# Designing a Binder for Peptidyl-tRNA Hydrolase

The target is peptidyl-tRNA hydrolase from Metazoa; the chain shown may be one domain of it.

Target sequence: MNNSSALVQYVIIRKDLINVLKWTAGAIIAQACHATAAVVHTFKDDPITVEYLKDLDSMHKIVLEIPDEESIKTLVNQLSENGIKHKLWIEKPENIPTCLVLKPYPKEEVQSYFKKLKLFKV

Starting binder sequence: SNFDNMTPEEEEELRADLVEVIKDSIKDIADDYKDSDEEKEAMEVVDEIKALAKRAGKLTAKQIIDMLKSILEKLPNKAIRQAYLDYLLTFD

A model of the two together, with the target as the first chain:
Amino acid sequence: MNNSSALVQYVIIRKDLINVLKWTAGAIIAQACHATAAVVHTFKDDPITVEYLKDLDSMHKIVLEIPDEESIKTLVNQLSENGIKHKLWIEKPENIPTCLVLKPYPKEEVQSYFKKLKLFKV
Amino acid sequence: SNFDNMTPEEEEELRADLVEVIKDSIKDIADDYKDSDEEKEAMEVVDEIKALAKRAGKLTAKQIIDMLKSILEKLPNKAIRQAYLDYLLTFD
């Protein structure tokens, strides 16, 4: 009836972890799991996070790739400047940023940041 | 609707982004299903996307999105299909 917006989480993964650093699929998946768990917990009291989690059998995540560390840090700075809540996972002890995950948002609020990014592929 | 309020410049930029999505999807879907039991069925979907690609210059962004959604709904393997449908939310 009304114009409800799809609630999504954007998940952004550095492609050079695969094609340069040769990380395994399991290592990449763990990064996304870490960042997702952290962002959901950090923003657990946000009303949009609460709404997103009401149906635990139906959640939308959009998983995109970004080329490298400089690119993901630039995107993080842009999101921070605009008050867009997120988690950038830093893999210790190497201090490597690996995966960026937004808290849940209506897609229209955030989609413009991601229109130039490609679907993540191995 | 969001499409009704777009400037001509925003419309053309979105249309251009969707043309790139179409081009990438042709390659990515073929790669995703290569050597799988579902490959033949997925390649029929790729053929439909190729046909859309040939017409895209004559379509609005909304027409491209609606047609691409309808075509992607035909992909076998729900997890792969849903990844493409969810990605398309970025442009809708």

The structures here are computed models, and every outcome comes from predicted interface scores, not from measured affinity.

## 1. Mutation E20R

Categorise E20R, a mutation in helix 1 of the binder: affinity-enhancing, affinity-reducing, or affinity-neutral.

Prediction: Affinity-enhancing, by a clear margin. E20R joins the working design.

Binder Glu20 has no steady contact with the target. Arg20 hydrogen-bonds through its side chain to the backbone of target Lys115, although it also sits near the like charge of Lys116. Elsewhere, binder Asp24 loses its packing on Lys118 and Tyr84 its hydrogen bond to Lys121. The new bond probably outweighs these losses.

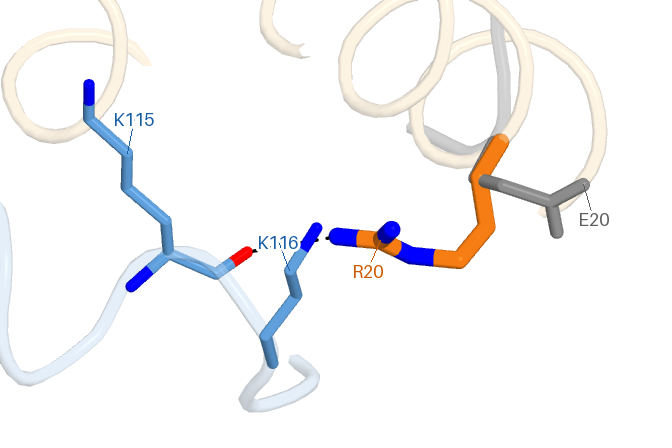
Close-up of E20R, with the old side chain in gray, the new one in orange, and target residues Lys115 and Lys116 in blue. The close-ups each come from a single predicted structure, whose polar contacts are dashed; some don't hold up in repeat predictions, and the text doesn't count them.

## 2. Mutations D17E, Y84F, D86Q and F91V

I would like to ask, if you don't mind, whether D17E, Y84F, D86Q and F91V together are bad news for the binding of the binder.

Prediction: Yes, very bad news. The working design stays as it is.

Asp17, in helix 1, forms a salt bridge with target Lys116. The other three positions lie in helix 4: Tyr84 packs against Leu119, Asp86 packs against and hydrogen-bonds to His60, and Phe91 packs against Lys115. The model of the mutant is too uncertain to say which contacts survive. Y84F removes a hydroxyl, D86Q a charge and F91V an aromatic ring, but the four mutations arrive together, so none can be singled out for blame.

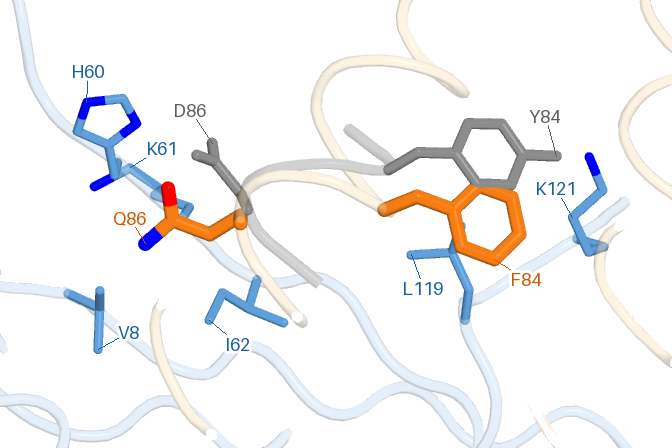
Close-up of D86Q and Y84F, laid onto the earlier design's pose, with target residues Val8, His60, Lys61, Ile62, Leu119 and Lys121.

## 3. Mutations D17Q, R20D, K69Y and T90I

Does the set D17Q, R20D, K69Y and T90I disrupt the binder's association with the target?

Prediction: Yes, association is severely disrupted. None of the four is kept.

In helix 1, Asp17 pairs with target Lys116 and Arg20 bonds to the backbone of Lys115. Lys69, in helix 3, has only a slight contact with target Asn3. Thr90, in helix 4, hydrogen-bonds to Tyr10, makes a backbone hydrogen bond to Gln111, and packs against Phe114 and Lys115. The mutant's own contacts cannot be read reliably. Isoleucine cannot replace the hydroxyl of threonine, which may matter, but the set does not isolate that effect.

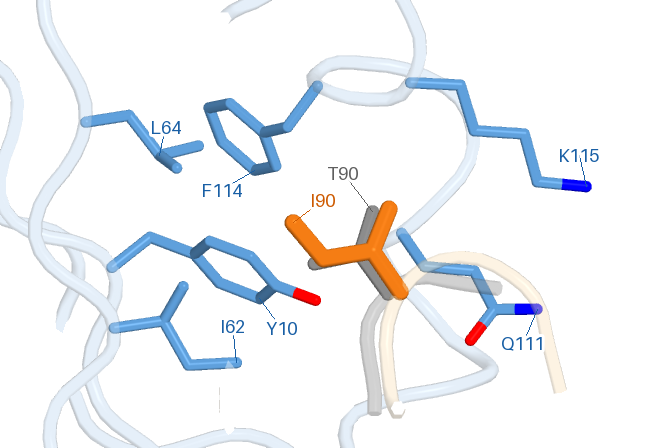
Close-up of T90I, with target residues Tyr10, Ile62, Leu64, Gln111, Phe114 and Lys115.

## 4. Mutation D17N

Is the effect of D17N on affinity positive, negative, or null?

Prediction: Negative, plainly so. Asp17 stays.

This mutant tests position 17 in helix 1 alone. Asp17 forms a salt bridge with target Lys116; Asn17 only grazes Lys115 and Lys116. Asparagine is close to aspartate in size but carries no charge, so the lost attraction to lysine is the likely reason.

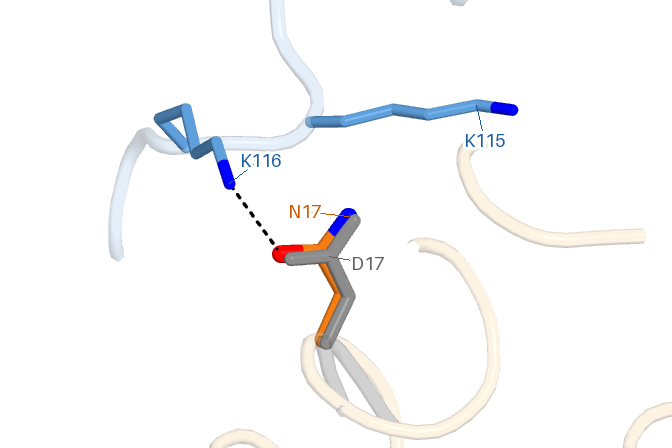
Close-up of D17N, with target residues Lys115 and Lys116.

## 5. Mutation L89E

Does L89E sacrifice binding strength?

Prediction: Yes, a great deal of strength is sacrificed. Leu89 stays.

Leu89 sits in helix 4 and packs against target Lys107. Glu89 keeps that packing and adds a salt bridge to the same lysine, which sounds like a gain. Nearby, however, binder Asp92 loses a backbone hydrogen bond to Gln111. That loss may contribute, but the contacts do not fully explain so large a drop. A new salt bridge is no guarantee of a better interface.

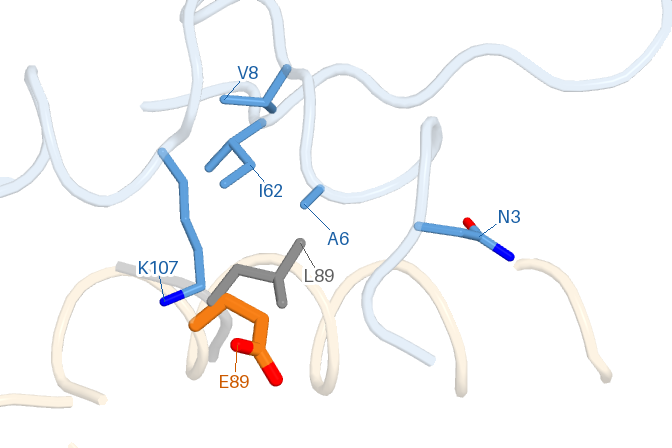
Close-up of L89E, with target residues Asn3, Ala6, Val8, Ile62 and Lys107.

## 6. Mutation L89M

What's L89M likely to do to binding?

Prediction: Likely diminish it, and heavily. Leu89 stays.

This is a gentler swap at the same place in helix 4, one nonpolar side chain for another. Met89 still packs against target Lys107, just as Leu89 does. The listed contacts therefore do not explain the result. Methionine is longer and more flexible than leucine, so a poorer fit is possible.

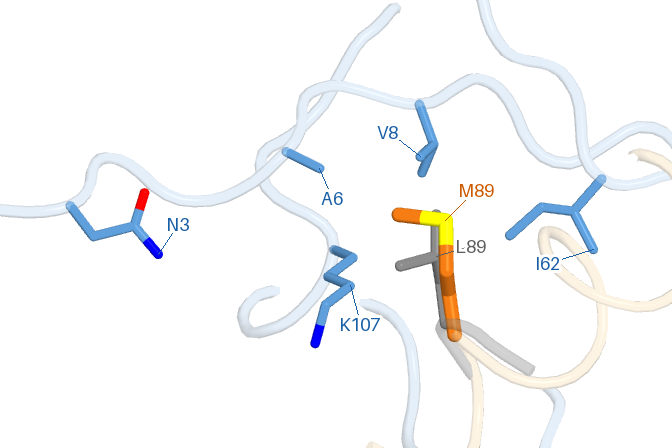
Close-up of L89M, with target residues Asn3, Ala6, Val8, Ile62 and Lys107.

## 7. Mutation L89K

Categorise L89K: affinity-enhancing, affinity-reducing, or affinity-neutral.

Prediction: Affinity-reducing, strongly. The working design is unchanged.

Leu89 in helix 4 rests against target Lys107. The model does not place Lys89 with any certainty, so its new contacts remain unknown. Putting one positive charge near another is a plausible source of trouble.

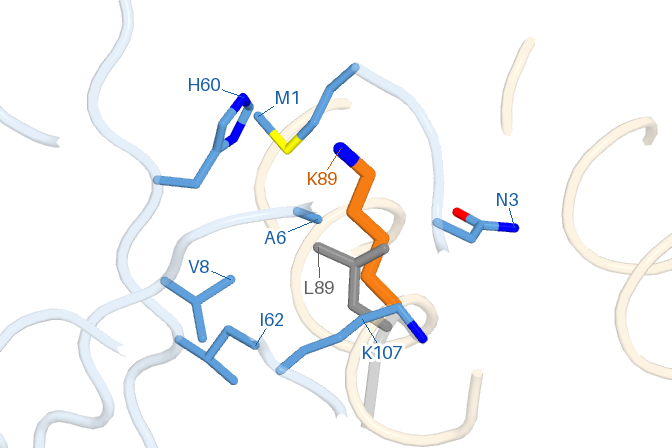
Close-up of L89K, laid onto the earlier design's pose, with target residues Met1, Asn3, Ala6, Val8, His60, Ile62 and Lys107.

## 8. Mutation E13K

I would like to ask, if you don't mind, whether E13K is bad news for the binding of the binder.

Prediction: Yes, it's very bad news. Glu13 stays.

Glu13, in helix 1, forms a salt bridge with target Lys116. The mutant's pose is too unsure for its contacts to be read, but the chemistry is simple: lysine reverses the charge, so attraction to Lys116 probably gives way to repulsion.

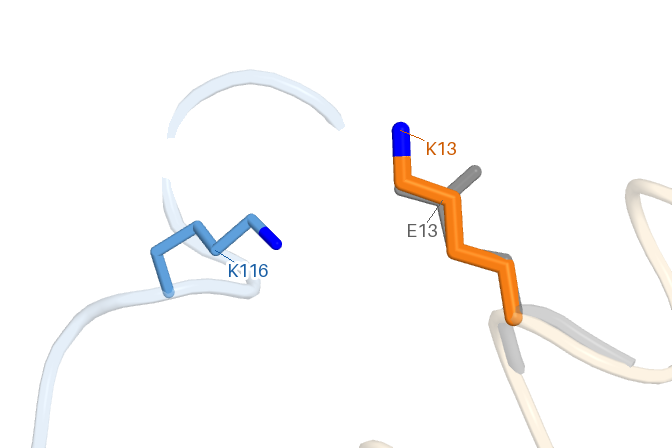
Close-up of E13K, with target residue Lys116.

## 9. Mutation L89Y

Does L89Y disrupt the binder's association with the target?

Prediction: Yes, association is badly disrupted. Leu89 stays.

The helix 4 leucine packs against target Lys107; where Tyr89 would settle is unclear. Tyrosine brings a bulky aromatic ring and a polar hydroxyl, and its size may be more than this spot can take.

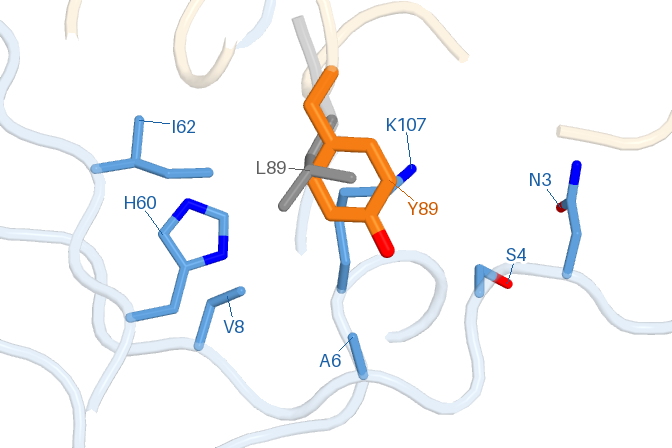
Close-up of L89Y, with target residues Asn3, Ser4, Ala6, Val8, His60, Ile62 and Lys107.

## 10. Mutation L89Q

Is the effect of L89Q on affinity positive, negative, or null?

Prediction: Negative, clearly though not drastically. The mutation is dropped.

In helix 4, Gln89 packs against target Lys107 as Leu89 does, and binder Tyr84 even gains a hydrogen bond to Lys121. The contacts alone would not foretell a loss. One possible cost is the exchange of a nonpolar side chain for a polar one.

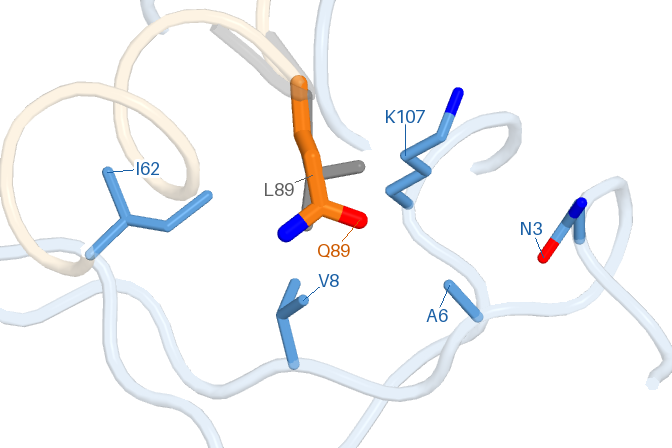
Close-up of L89Q, with target residues Asn3, Ala6, Val8, Ile62 and Lys107.

## 11. Mutation L89I

Does L89I sacrifice binding strength?

Prediction: Yes, much strength is sacrificed. Leu89 stays.

Isoleucine has the same number of atoms as leucine and is just as nonpolar. At this helix 4 position it even touches more of the target, packing against Val8 and Ile62 as well as Lys107. More contacts do not bring a better result here. Isoleucine branches closer to the backbone, so side-chain shape may be what counts.

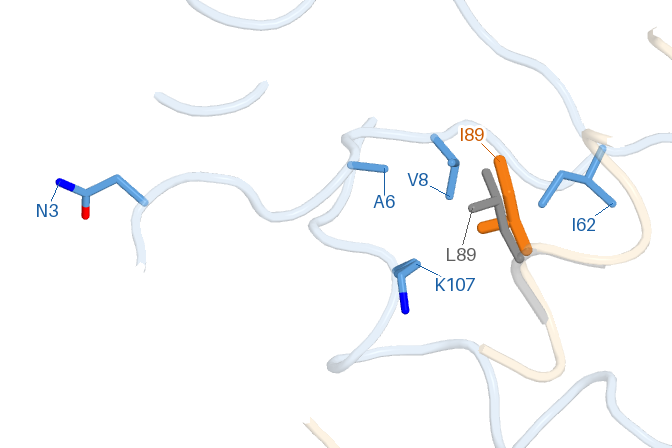
Close-up of L89I, with target residues Asn3, Ala6, Val8, Ile62 and Lys107.

## 12. Mutation D28N

What's D28N likely to do to binding?

Prediction: Likely diminish it, by a plain margin. Asp28 stays.

Asp28, in helix 1, packs against target Lys121, and Asn28 does the same. What changes is the charge: neutral asparagine loses the general attraction between an acid and a nearby lysine, which may account for the decline.

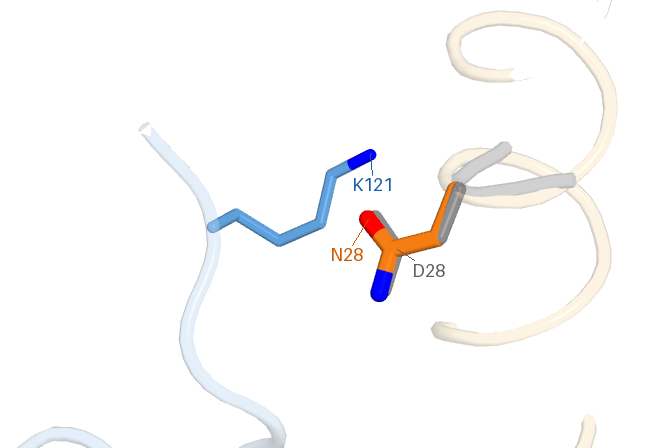
Close-up of D28N, with target residue Lys121.

## 13. Mutation L89F

Categorise L89F: affinity-enhancing, affinity-reducing, or affinity-neutral.

Prediction: Affinity-reducing, by a wide margin. Leu89 stays.

Phenylalanine is nonpolar, like the leucine that packs against target Lys107 from helix 4, but it is larger and aromatic. Its placement is uncertain, so no replacement contacts can be named. Excess bulk is a reasonable suspicion.

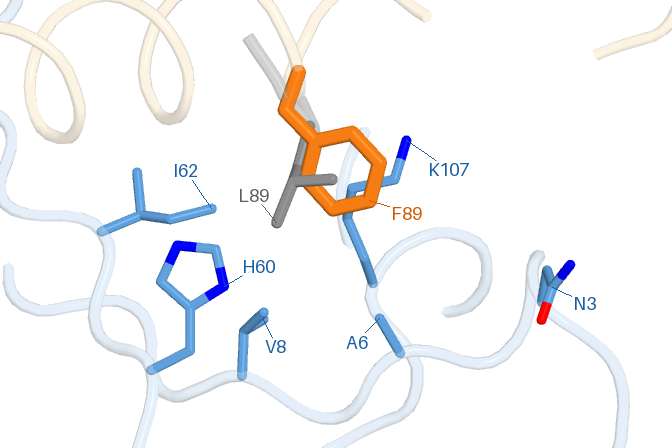
Close-up of L89F, with target residues Asn3, Ala6, Val8, His60, Ile62 and Lys107.

## 14. Mutation F91I

I would like to ask, if you don't mind, whether F91I is bad news for the binding of the binder.

Prediction: Yes, it's seriously bad news. Phe91 stays.

Phe91 lies near the end of helix 4 and packs against target Lys115. The model gives no dependable position for Ile91. Isoleucine remains nonpolar but lacks the broad, flat ring, whose loss probably weakens the packing on lysine.

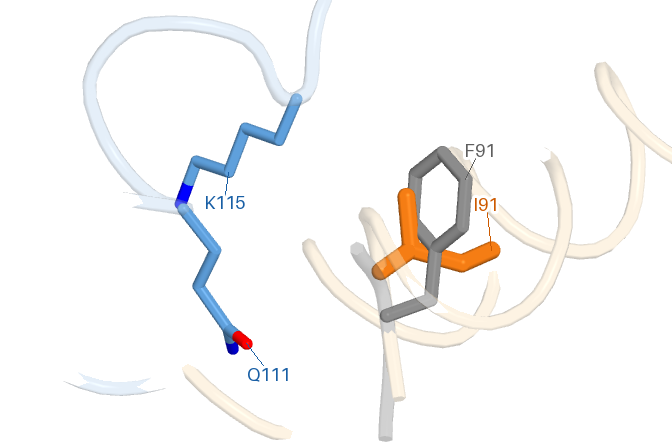
Close-up of F91I, with target residues Gln111 and Lys115.

## 15. Mutation D92Q

Does D92Q disrupt the binder's association with the target?

Prediction: Yes, association is disrupted, to a moderate degree. Asp92 stays.

Asp92 is the binder's last residue, in a loop after helix 4. Its backbone hydrogen-bonds to target Lys107 and Gln111, and those bonds persist in the mutant. The contacts with Asn3, a hydrogen bond and some packing, disappear. Losing them, along with a negative charge near Lys107, may explain the result.

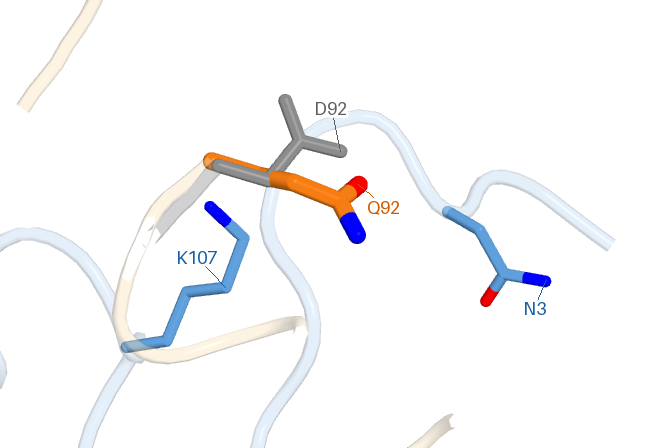
Close-up of D92Q, with target residues Asn3 and Lys107.

## 16. Mutation R20K

Is the effect of R20K on affinity positive, negative, or null?

Prediction: Negative, plainly. Arg20 stays.

In helix 1, Arg20 hydrogen-bonds to the backbone of target Lys115. Lys20 loses that bond and makes only a glancing contact with Lys118, while binder Tyr84 gains a hydrogen bond to Lys121. Both side chains are positive, so charge is not the difference; arginine's greater capacity for hydrogen bonding probably is.

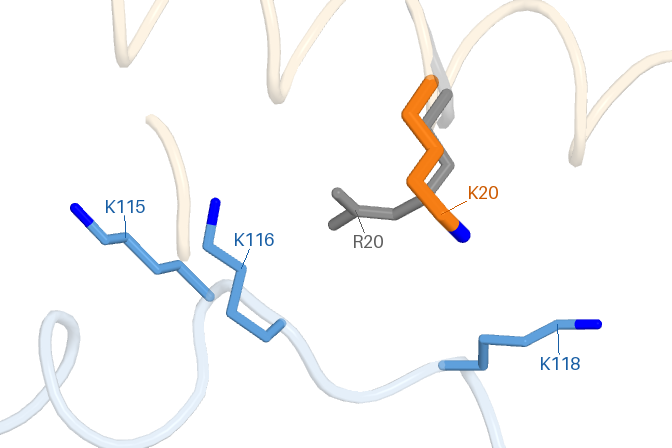
Close-up of R20K, with target residues Lys115, Lys116 and Lys118.

## 17. Mutation A83E

Does A83E sacrifice binding strength?

Prediction: No, strength improves greatly. A83E joins E20R in the working design.

Ala83, in helix 4, has little contact with target Leu119. Glu83 packs against Leu119 and forms a salt bridge with Lys121. Binder Tyr84 also regains its hydrogen bond to Lys121, and the backbone of Leu89 bonds to Gln111. A longer, acidic side chain facing a lysine is the likely source of the gain.

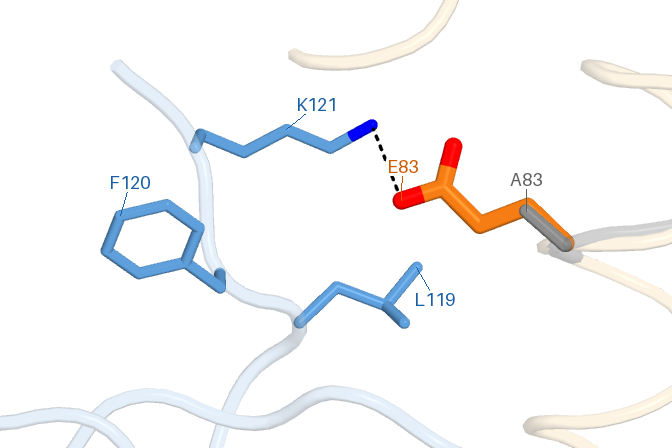
Close-up of A83E, with target residues Leu119, Phe120 and Lys121.

## 18. Mutation D92S

What's D92S likely to do to binding?

Prediction: Likely diminish it, by a plain margin. Asp92 stays.

The backbone bonds from this terminal loop residue to target Lys107 and Gln111 survive, but the backbone bond from binder Leu89 to Gln111 is lost. Serine is also uncharged, so the missing negative charge near Lys107 may again contribute.

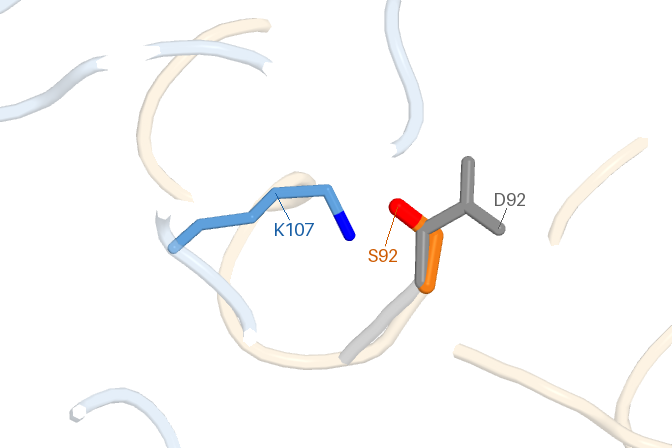
Close-up of D92S, with target residue Lys107.

## 19. Mutations D35G, E38Q, I49L and Q82K

Categorise the set D35G, E38Q, I49L and Q82K: affinity-enhancing, affinity-reducing, or affinity-neutral.

Prediction: Affinity-enhancing, by a clear margin. All four join the working design.

Asp35, in a loop, and Glu38 and Ile49, in helix 2, have no steady target contact before or after mutation. In helix 4, Gln82 merely brushes target His60, whereas Lys82 hydrogen-bonds to His60 and to the backbone of Met59. Binder Leu89 also gains packing on His60. Lys82 offers the most visible explanation, but the set does not separate its effect from the others.

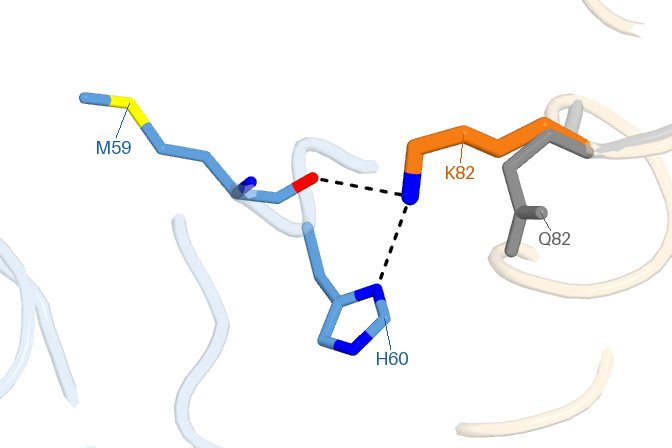
Close-up of Q82K, with target residues Met59 and His60.

## The final design

The best design overall is the last one, with E20R, A83E, D35G, E38Q, I49L and Q82K. It is predicted to bind far better than the starting design.

Final binder sequence: SNFDNMTPEEEEELRADLVRVIKDSIKDIADDYKGSDQEKEAMEVVDELKALAKRAGKLTAKQIIDMLKSILEKLPNKAIRKEYLDYLLTFD

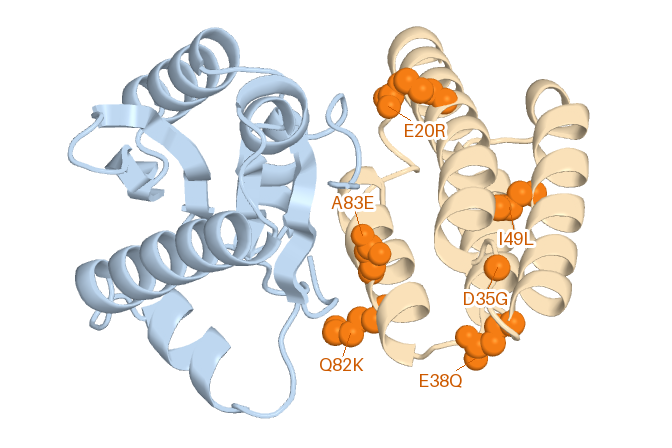
The whole final complex, with the target in pale blue, the binder in pale orange, and the side chains that differ from the start as orange spheres.

## What this target wants from a binder

The predictions favor acidic side chains facing the target's lysines. Glu13 and Asp17 pair with Lys116, Asp32 and Glu83 pair with Lys121, and Asp28 packs against Lys121. Removing the charge at 17 or 28, or reversing it at 13, is predicted to hurt; Asp32 is never tested. Position 20 is an exception, where arginine is favored over both glutamate and lysine, probably for its bond to the backbone of Lys115.

Helix 4 carries the other half of the interface. Position 89 wants leucine: all seven replacements score worse, whether charged, polar, aromatic or nonpolar, and even when contacts are kept or added. Position 91 favors an aromatic ring over isoleucine. At position 92, aspartate is preferred to glutamine and serine.

Some lessons stay tentative. Tyr84, Asp86 and Thr90 make good contacts, but they change only within failing groups, so keeping them is prudent, not proven. Lys82 looks useful, but it arrives with three other mutations.

The things to avoid are neutralising or reversing the acids that face lysines, reshaping Leu89, and judging a mutation by its number of contacts alone.